Fitting a small helical binder to a sugar transferase domain

A protein surface that mixes oily patches with polar loops poses two chemical problems at once. A binder has to cover the greasy side chains without crowding them, and it has to offer hydrogen bonds to the polar groups it takes away from water. The site here, on a nucleotide-diphospho-sugar transferase domain-containing protein, is such a mixture. Every structure and binding change below comes from computation, with nothing measured in the lab.

The target sequence is: MDKIFVSTFNMSLYKSYAHRLISTYTATHQTTPMIVYVEDDVKKYPKHHLIEFRNLFEKEPLVKQFVERNNQRPFDAYYKDACRFSYKVFAQKAASIDEKGKRLFYVDADCVFQKRMPDQWFDAVLGDKFVAFYDRPNQYTETGFIAFDTRKECTQQFFDKYVEWYIKDTVYDLPAYTDCHTFDATRTYMGTFKNDYSEQKLGDGKNAHIMARHALMNEYIDHRKGNRKEQNNSPEWISQRM

The starting design, a minibinder of 67 residues, is: MTKRERFLKRMMHNMMKAYVKILYGDDIDDDDVEEKVKELRKDKKIAKYFNKKASKFYDRAAADEEK

A model of the two together, with the target as the first chain:
């Protein structure tokens, strides 16, 4: 297959909510394979013929080093927990290497599938661009869903820069340490220095709740939280607080 | 605009939006975020702080590109 879903979580998150991502994948009869990078023993997760679990720290030992170096760093706000947010960045990088030549469709662990995506859904989301995401002009980017075309030559440069924030501890030079902020900084770098870098900006470009309001998304994927604010605000805010 | 000027504008804008969310909380209205960012740009100390940060990121990136 030339396309794949990607996600990441650990057993605590699986028991709490990511089990619904997995169960709804099955219930909606998805035909696109999914790779899940987990922080613990892959044998603890259920078997499915289209879902492969991989150990994140085996695939990306540098995220382990980042976390070991920084896990005692105190923080007084969720957006300063750089370690928690680094895992999804490294999971996306790991997928870009292991599944090179495929289109990657990253979904946060607190999403659920609502309907099987037809092949044209994947084509419409990414188009001929390197990266697709929900742009929020008055906020930082929504990173609960990101698509990448790893056939593009800029793939390695993008992910090398995206993880560099953590490998070199430069994430702490940003005002906030979430993956949304390192993603936006990486896009700024790529857009400035790389001629083959291209973006597909999804949604209407206006506001919060943009994944829930976008027709290509709201039919197929839902951010499952307990209420509308959590559901619409959520990929970065709610899952990080849980 | 030059490559440097475009980078600094985008980088500073992203950082200032994040700073507004930190100062005013996650429930600030999106139109208010833009207004507050415009106010931050007029504050000489804050504008200088973010310009210095963005310039450091640019200089590092530009040096890496020369290799």
């Amino acid at each position: 297959m030339d396309k794949i879903f990607v996600s990441t979580f650990n057993m605590s998150l699986y028991k709490s909510y990511a089990h619904r991502l997995i169960s709804t994948y099955t219930a909606t009869h998805q035909t696109t394979p999914m790779i899940v990078y987990v922080e613990d023993d892959v044998k603890k997760y259920p078997k499915h013929h289209l879902i492969e679990f991989r150990n994140l720290f085996e695939k990306e030992p540098l995220v382990k080093q980042f976390v070991e170096r920084n896990n005692q760093r105190p923080f007084d706000a969720y957006y300063k927990d750089a370690c928690r947010f680094s895992y999804k960045v490294f999971a996306q990088k790991a997928a870009s290497i292991d599944e090179k030549g495929k289109r990657l469709f990253y979904v946060d662990a607190d999403c659920v599938f609502q309907k099987r995506m037809p092949d044209q859904w994947f084509d419409a989301v990414l188009g001929d661009k390197f990266v697709a995401f929900y742009d929020r002009p008055n906020q930082y980017t929504e990173t609960g869903f990101i698509a990448f075309d790893t056939r593009k030559e800029c793939t390695q440069q993008f992910f090398d820069k995206y993880v560099e924030w953590y490998i070199k501890d430069t994430v702490y030079d940003l005002p906030a340490y979430t993956d949304c902020h390192t993603f936006d900084a990486t896009r700024t770098y790529m857009g400035t220095f790389k001629n083959d870098y291209s973006e597909q900006k999804l949604g209407d470009g206006k506001n919060a709740h943009i994944m829930a309001r976008h027709a290509l998304m709201n039919e197929y994927i839902d951010h499952r939280k307990g209420n509308r604010k959590e559901q619409n605000n959520s990929p970065e805010w709610i899952s990080q607080r849980m | 605009m030059t490559k440097r000027e475009r980078f600094l504008k985008r980088m500073m804008h992203n950082m200032m939006k994040a700073y507004v969310k930190i100062l005013y909380g996650d429930d600030i209205d999106d139109d208010d975020v833009e207004e507050k960012v415009k106010e931050l740009r007029k504050d000489k100390k804050i504008a200088k702080y973010f310009n210095k940060k963005a310039s450091k990121f640019y200089d590092r990136a530009a040096a890496d590109e020369e290799k």

The binder's first helix runs from the target's Thr192 and Phe193, past Thr188 and Pro175, to a polar loop spanning Pro137 to Tyr140. Its second helix also meets that loop, while its third lies against the target's Trp165, Asp173, Tyr189 and Phe193. Each step makes replacements in the binder and is compared with the incumbent, the best design so far.

With K3V and K17Q, both in the first helix, the binder is predicted to grip the target about the same. Val3 only grazes the target's Thr192 and Phe193, where the longer lysine rested. Gln17 keeps a hydrogen bond to the target backbone at Pro137 but loses the one at Gln139. These reduced contacts appear affordable, and the starting design stays.

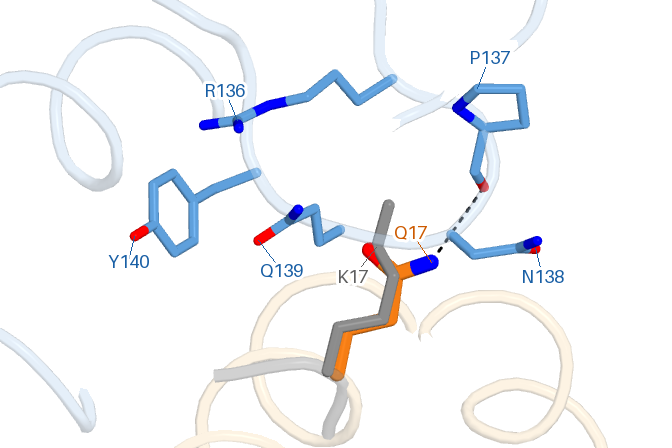
K17Q beside target residues Arg136 to Tyr140, with the old side chain gray, the new one orange and the target's residues blue. Each close-up shows one of several predicted models, with close polar atoms joined by dashes; the text goes by what most predictions agree on, which may be fewer bonds.

The predicted affinity of the R10E and E34K variant comes out ahead of the incumbent. Arg10 simply lay against the target's Thr188, whereas Glu10 also hydrogen bonds to it, as the binder's Asn14 stops doing so. Position 34, in the second helix, skims the target's Asn138 before and after. A carboxylate suits a threonine hydroxyl, but with one bond traded for another and two charges reversed, the cause is uncertain. Both replacements carry forward.

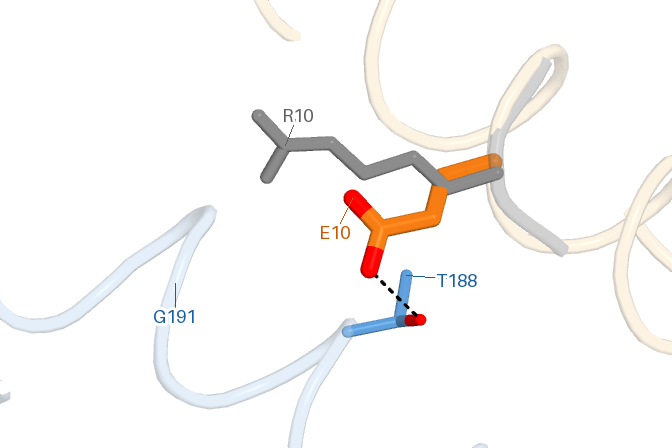
R10E with the target's Thr188 and Gly191.

Predicted affinity after D26R and D30H stands level with the incumbent's. In the binder loop, Asp26 hydrogen bonded to the target's Tyr78 and touched Trp237, while Arg26 merely leans on Tyr78. His30, in the second helix, leaves the target's Asn138 but keeps the aspartate's bond to Gln139, whose amide can partner either side chain. Neither is adopted.

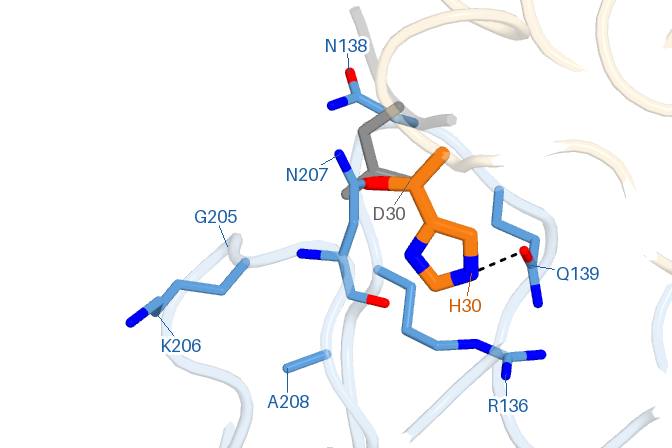
D30H among target residues including Asn138, Gln139 and Asn207.

With M11F and F57I, the modelled grip is about the same. Phe11 keeps methionine's contacts with the target's Ala185 and Thr188 and reaches on to Trp165 and Leu174. Across in the third helix, Ile57 retains Trp165 but gives up Asp173 and Leu174. One hydrophobic side chain may be filling space that the other vacates. The incumbent stays.

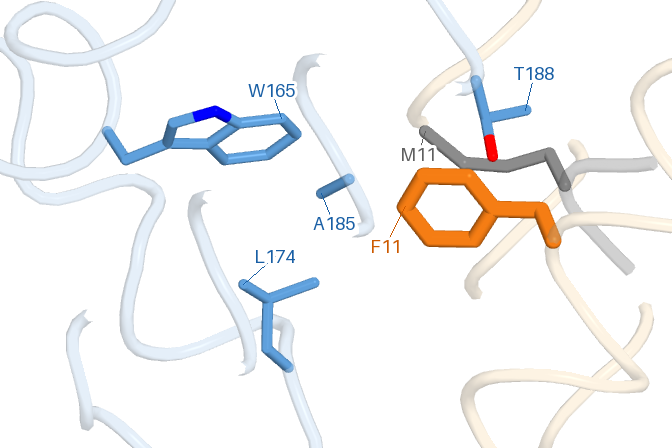
M11F with the target's Trp165, Leu174, Ala185 and Thr188.

The Y19E and K21H variant, altered twice in the first helix, comes out ahead in predicted affinity. Position 19 hardly meets the target's Pro175 in either form. Lys21 bonded to the target's Gln139 and lay against Tyr140, whereas His21 rests on Gln139 and bonds to the backbone of Asn138. The binder's Asp26 gains a bond to Tyr140 and its Lys34 settles against Asn138, though its Asp30 loses the bond to Gln139. A compact polar ring may fit this loop better than a flexible lysine, although the credit belongs to the pair, and both are kept.

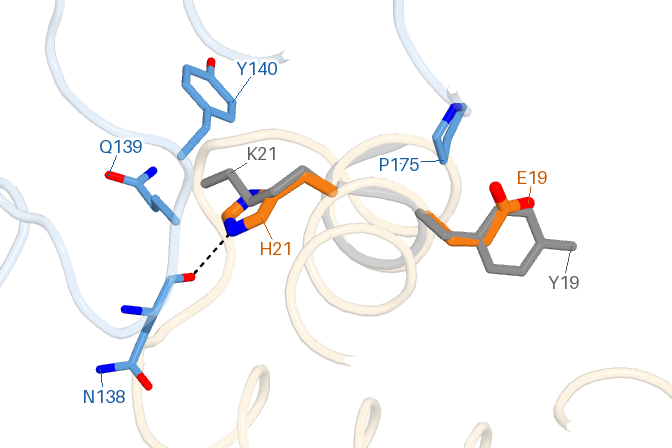
K21H and Y19E with the target's Asn138, Gln139, Tyr140 and Pro175.

After K3L and M11W, predicted affinity stands far below the incumbent's. Leu3 covers the target's Thr192 and Phe193 as lysine did, and Trp11 adds Trp165 to methionine's contacts. Elsewhere, the binder's Lys53 swaps its salt bridge with the target's Asp173 for a backbone hydrogen bond, and its Lys17 loses the bond to Gln139. Since phenylalanine was tolerated at position 11, the larger indole may exceed the available room and shift its neighbors. The pair is dropped.

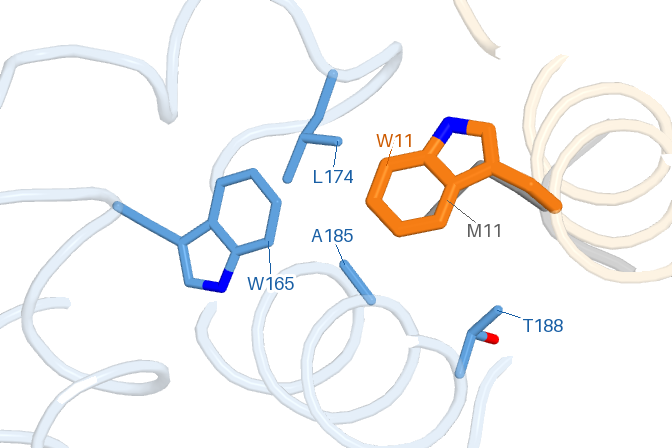
M11W with the target's Trp165, Leu174, Ala185 and Thr188.

With N14F and F57Q, the binder is expected to hold on about as well as before. Asn14 had little contact, while Phe14 spreads over the target's His181, Asp184 and Ala185. Gln57 keeps only Trp165. The binder's Glu10 also lets go of Thr188, and the Lys53 salt bridge disappears. Gains and losses may cancel, and the incumbent stands.

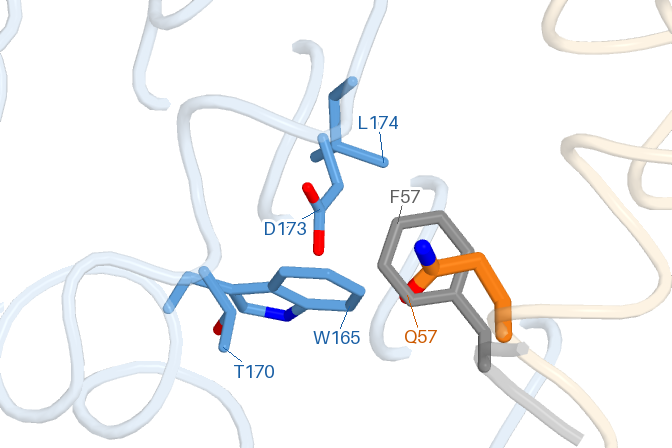
F57Q with the target's Trp165, Thr170, Asp173 and Leu174.

Pairing A18T with F57Q gives a computed affinity that comes out even. In the first helix, Thr18 keeps alanine's contact with the target's Pro175 and extends to His181. This time Gln57 hydrogen bonds to the target's Asp173 while staying against Trp165. Position 57 borders both an aromatic ring and a carboxylate, which may be why it accepts oily and polar side chains. Neither change carries forward.

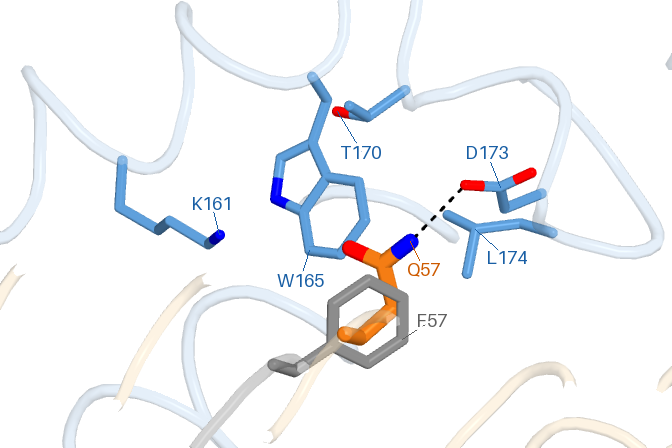
F57Q with the target's Lys161, Trp165, Thr170, Asp173 and Leu174.

Predicted affinity after R60M and E65A, both in the third helix, stands level with the incumbent's. Met60 lies against the target's Thr170, which arginine only brushed. Ala65 still touches the target's Phe193 but cannot make glutamate's hydrogen bond to Tyr189 or its salt bridge with Lys194. Those links may be worth little in competition with water, or the methionine may compensate. The incumbent remains.

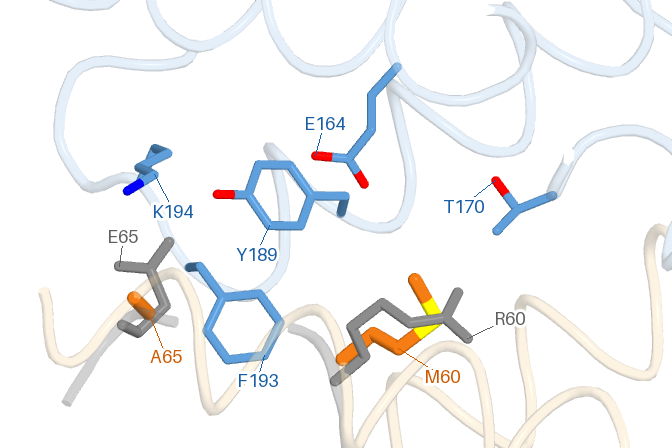
E65A and R60M with the target's Glu164, Thr170, Tyr189, Phe193 and Lys194.

With I22W and K34T, the binder is predicted to grip far worse. Ile22, late in the first helix, touched the target's Tyr79 and Pro175. Trp22 hydrogen bonds to Tyr79 and reaches Lys80 but leaves Pro175, while Thr34 turns lysine's contact with Asn138 into a hydrogen bond. The new bonds do not rescue the pair, which is discarded. Plausibly the bulky ring cannot sit where the branched aliphatic chain did.

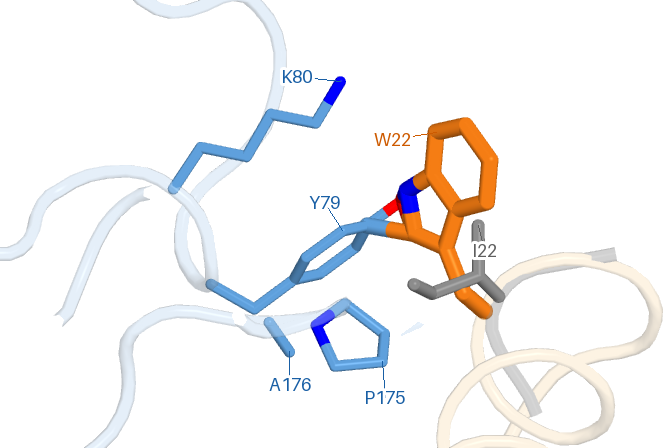
I22W with the target's Tyr79, Lys80, Pro175 and Ala176.

The modelled affinity of the E19A and I22F variant comes out far behind. Ala19 is as remote from the target's Pro175 as glutamate was. Phe22 keeps Tyr79 but trades Pro175 for Ala176. Both aromatics at position 22 thus lose the proline and accompany a large drop, which suggests that isoleucine's shape matters, though neither was tested alone. The incumbent is retained.

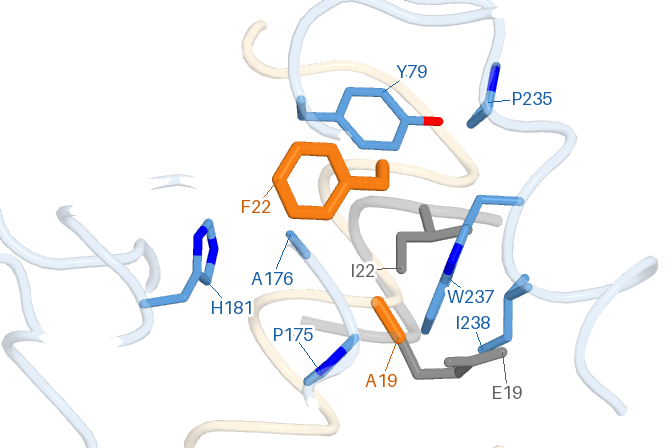
I22F and E19A among target residues including Tyr79, Pro175 and Ala176.

After H21K and V33N, predicted affinity stands below the incumbent's. The restored Lys21 turns toward the target's Tyr78 and Tyr140, bonding to Tyr78 and abandoning histidine's bond to the Asn138 backbone. Asn33, in the second helix, adds Gln139 to valine's contact with Asn138, and the binder's Lys17 loses its bond to Pro137. The result fits a preference for histidine at position 21, although Asn33 could share the blame. Both are set aside.

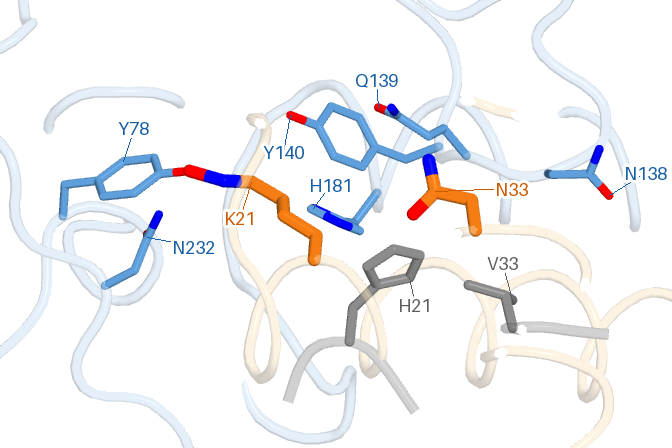
H21K and V33N among target residues including Tyr78, Asn138, Gln139 and Tyr140.

With F7H and A61E, the predicted grip is far worse, and the variant cannot be placed on the target with confidence. In the incumbent, Phe7 covers the target's Thr188, Thr192 and Phe193, while Ala61 tucks against Tyr189 and Phe193 from the third helix. A polar ring and a charge would probably be costly to bury in this largely hydrophobic patch. Neither is kept.

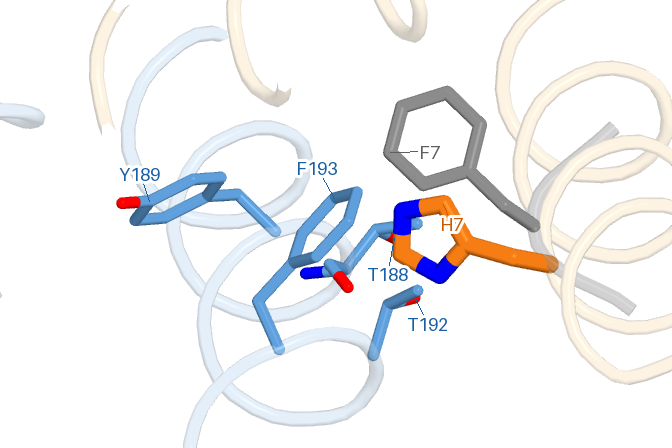
F7H laid onto the incumbent's pose, with the target's Thr188, Tyr189, Thr192 and Phe193.

The R6Y and F7Q variant comes out far behind in computed affinity, again without a reliable binding arrangement. Arg6 only skirted the target's Gly191 and Thr192, so losing the Phe7 ring is the likelier cause. Both polar substitutes at position 7 point to a need for hydrophobic cover there. The incumbent holds.

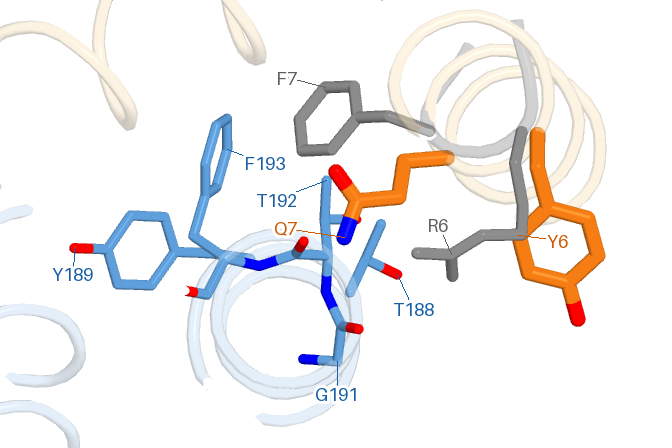
F7Q and R6Y laid onto the incumbent's pose, with the target's Thr188, Tyr189 and Gly191 to Phe193.

Predicted affinity after K53H and F57Y, in the third helix, stands below the incumbent's. His53, shorter than lysine and mostly uncharged, forms no salt bridge with the target's Asp173, and Tyr57 keeps Trp165 while losing Asp173 and Leu174. Similar losses were tolerated with N14F and F57Q, so the contacts do not fully explain this drop. The pair is left behind.

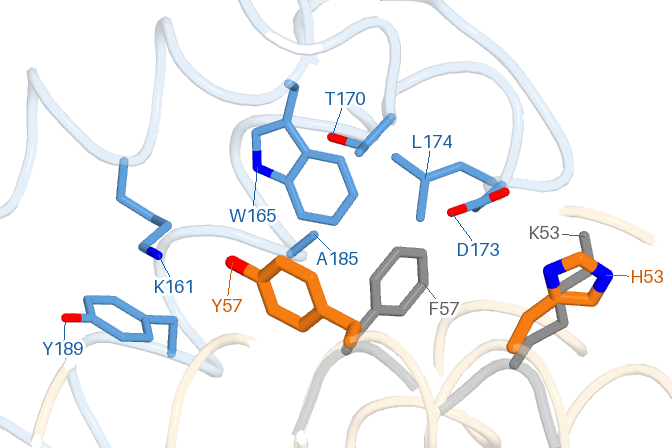
F57Y and K53H among target residues including Trp165, Asp173 and Leu174.

With M15V and K17Y, the binder is predicted to grip worse. Val15 still touches the target's Pro175, and Tyr17 exchanges lysine's backbone bonds at Pro137 and Gln139 for a bond to Asn138. The binder's Phe7 also slips off Phe193, and its Asp30 and Val33 leave Asn138. A shorter, branched residue near a bulky ring may reseat the first helix. Neither replacement is adopted.

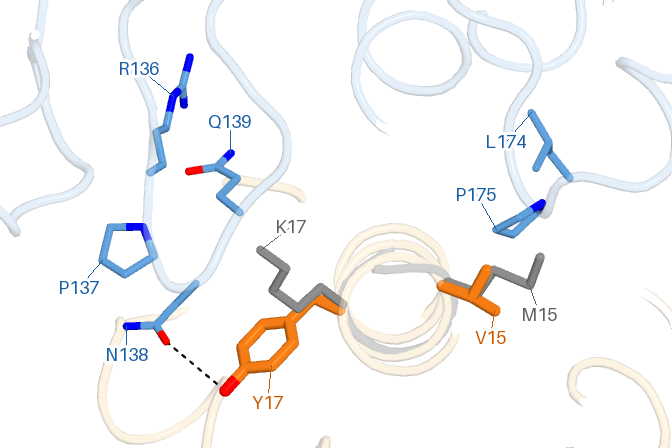
K17Y and M15V with the target's Arg136 to Gln139, Leu174 and Pro175.

The expected affinity of the E10T and E19V variant comes out even. Thr10 touches the target's Thr188 without glutamate's hydrogen bond, and Val19 makes closer contact with Pro175. Either that bond is dispensable or the added hydrophobic contact offsets it. The incumbent stays.

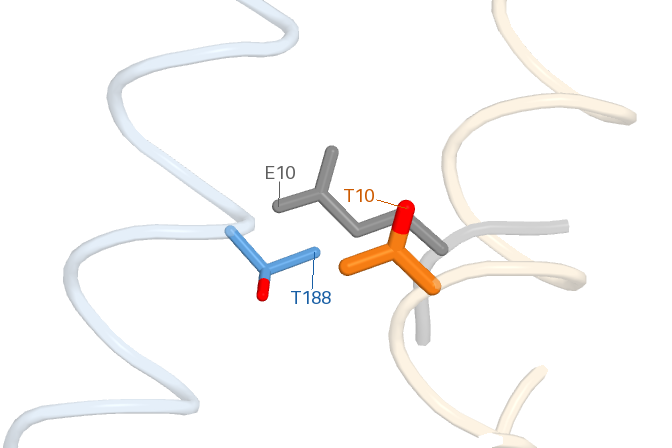
E10T with the target's Thr188.

After K17E and K53R, predicted affinity stands level with the incumbent's, although the binder shifts position. Glu17 still touches the target's Asn138 but cannot donate lysine's bonds to the loop backbone. Arg53 rests against the target's Asp173 without a salt bridge, and the binder's Leu23 newly meets Ile238. Neither lysine looks indispensable, though the shift blurs the comparison, and the pair is not kept.

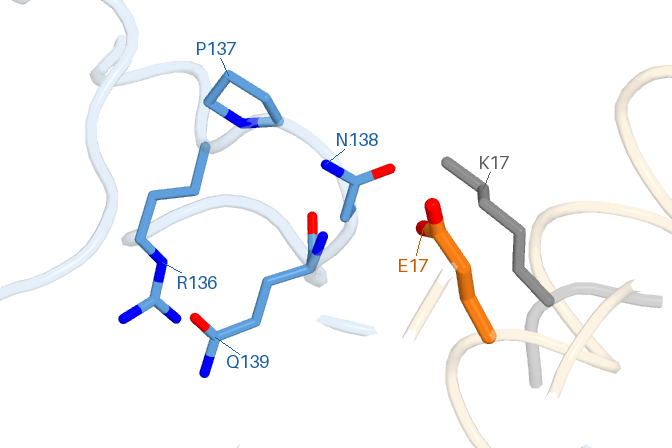
K17E with the target's Arg136, Pro137, Asn138 and Gln139.

The best design overall carries R10E, Y19E, K21H and E34K. It has a confidently modelled interface and is predicted to bind better than the start.

Its sequence is: MTKRERFLKEMMHNMMKAEVHILYGDDIDDDDVKEKVKELRKDKKIAKYFNKKASKFYDRAAADEEK

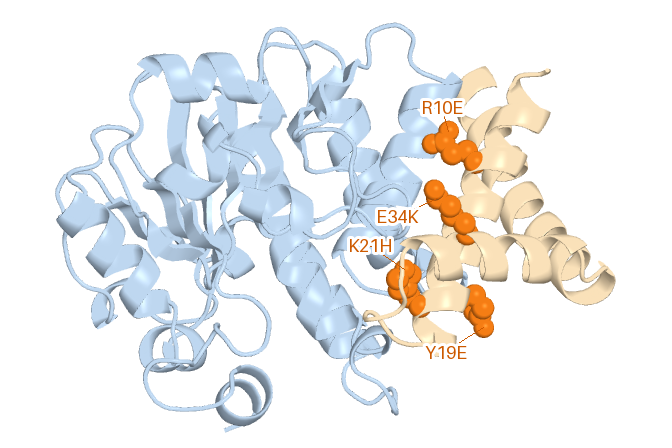
The final complex, with the target pale blue, the binder pale orange and the side chains that differ from the start as orange spheres.

The predictions favor hydrophobic side chains of the appropriate size, with the caution that replacements always came in pairs. The binder's Phe7 and small Ala61 cover the target's patch around Phe193, Met11 lies against Ala185 and Thr188, and Ile22 fits between Tyr79 and Pro175. At the target's Asn138 loop, they favor a compact hydrogen-bonding residue such as His21. They also favor keeping Glu10, Glu19 and Lys34, though the individual worth of each is unclear.

Binder positions 3, 17, 57 and 65 look more forgiving, and extra contacts alone bring no dependable predicted gain. The models argue most strongly against polar residues at position 7, aromatics at 22, tryptophan at 11 and, less certainly, a charge at 61, and more mildly against the pairs M15V with K17Y, K53H with F57Y, and H21K with V33N.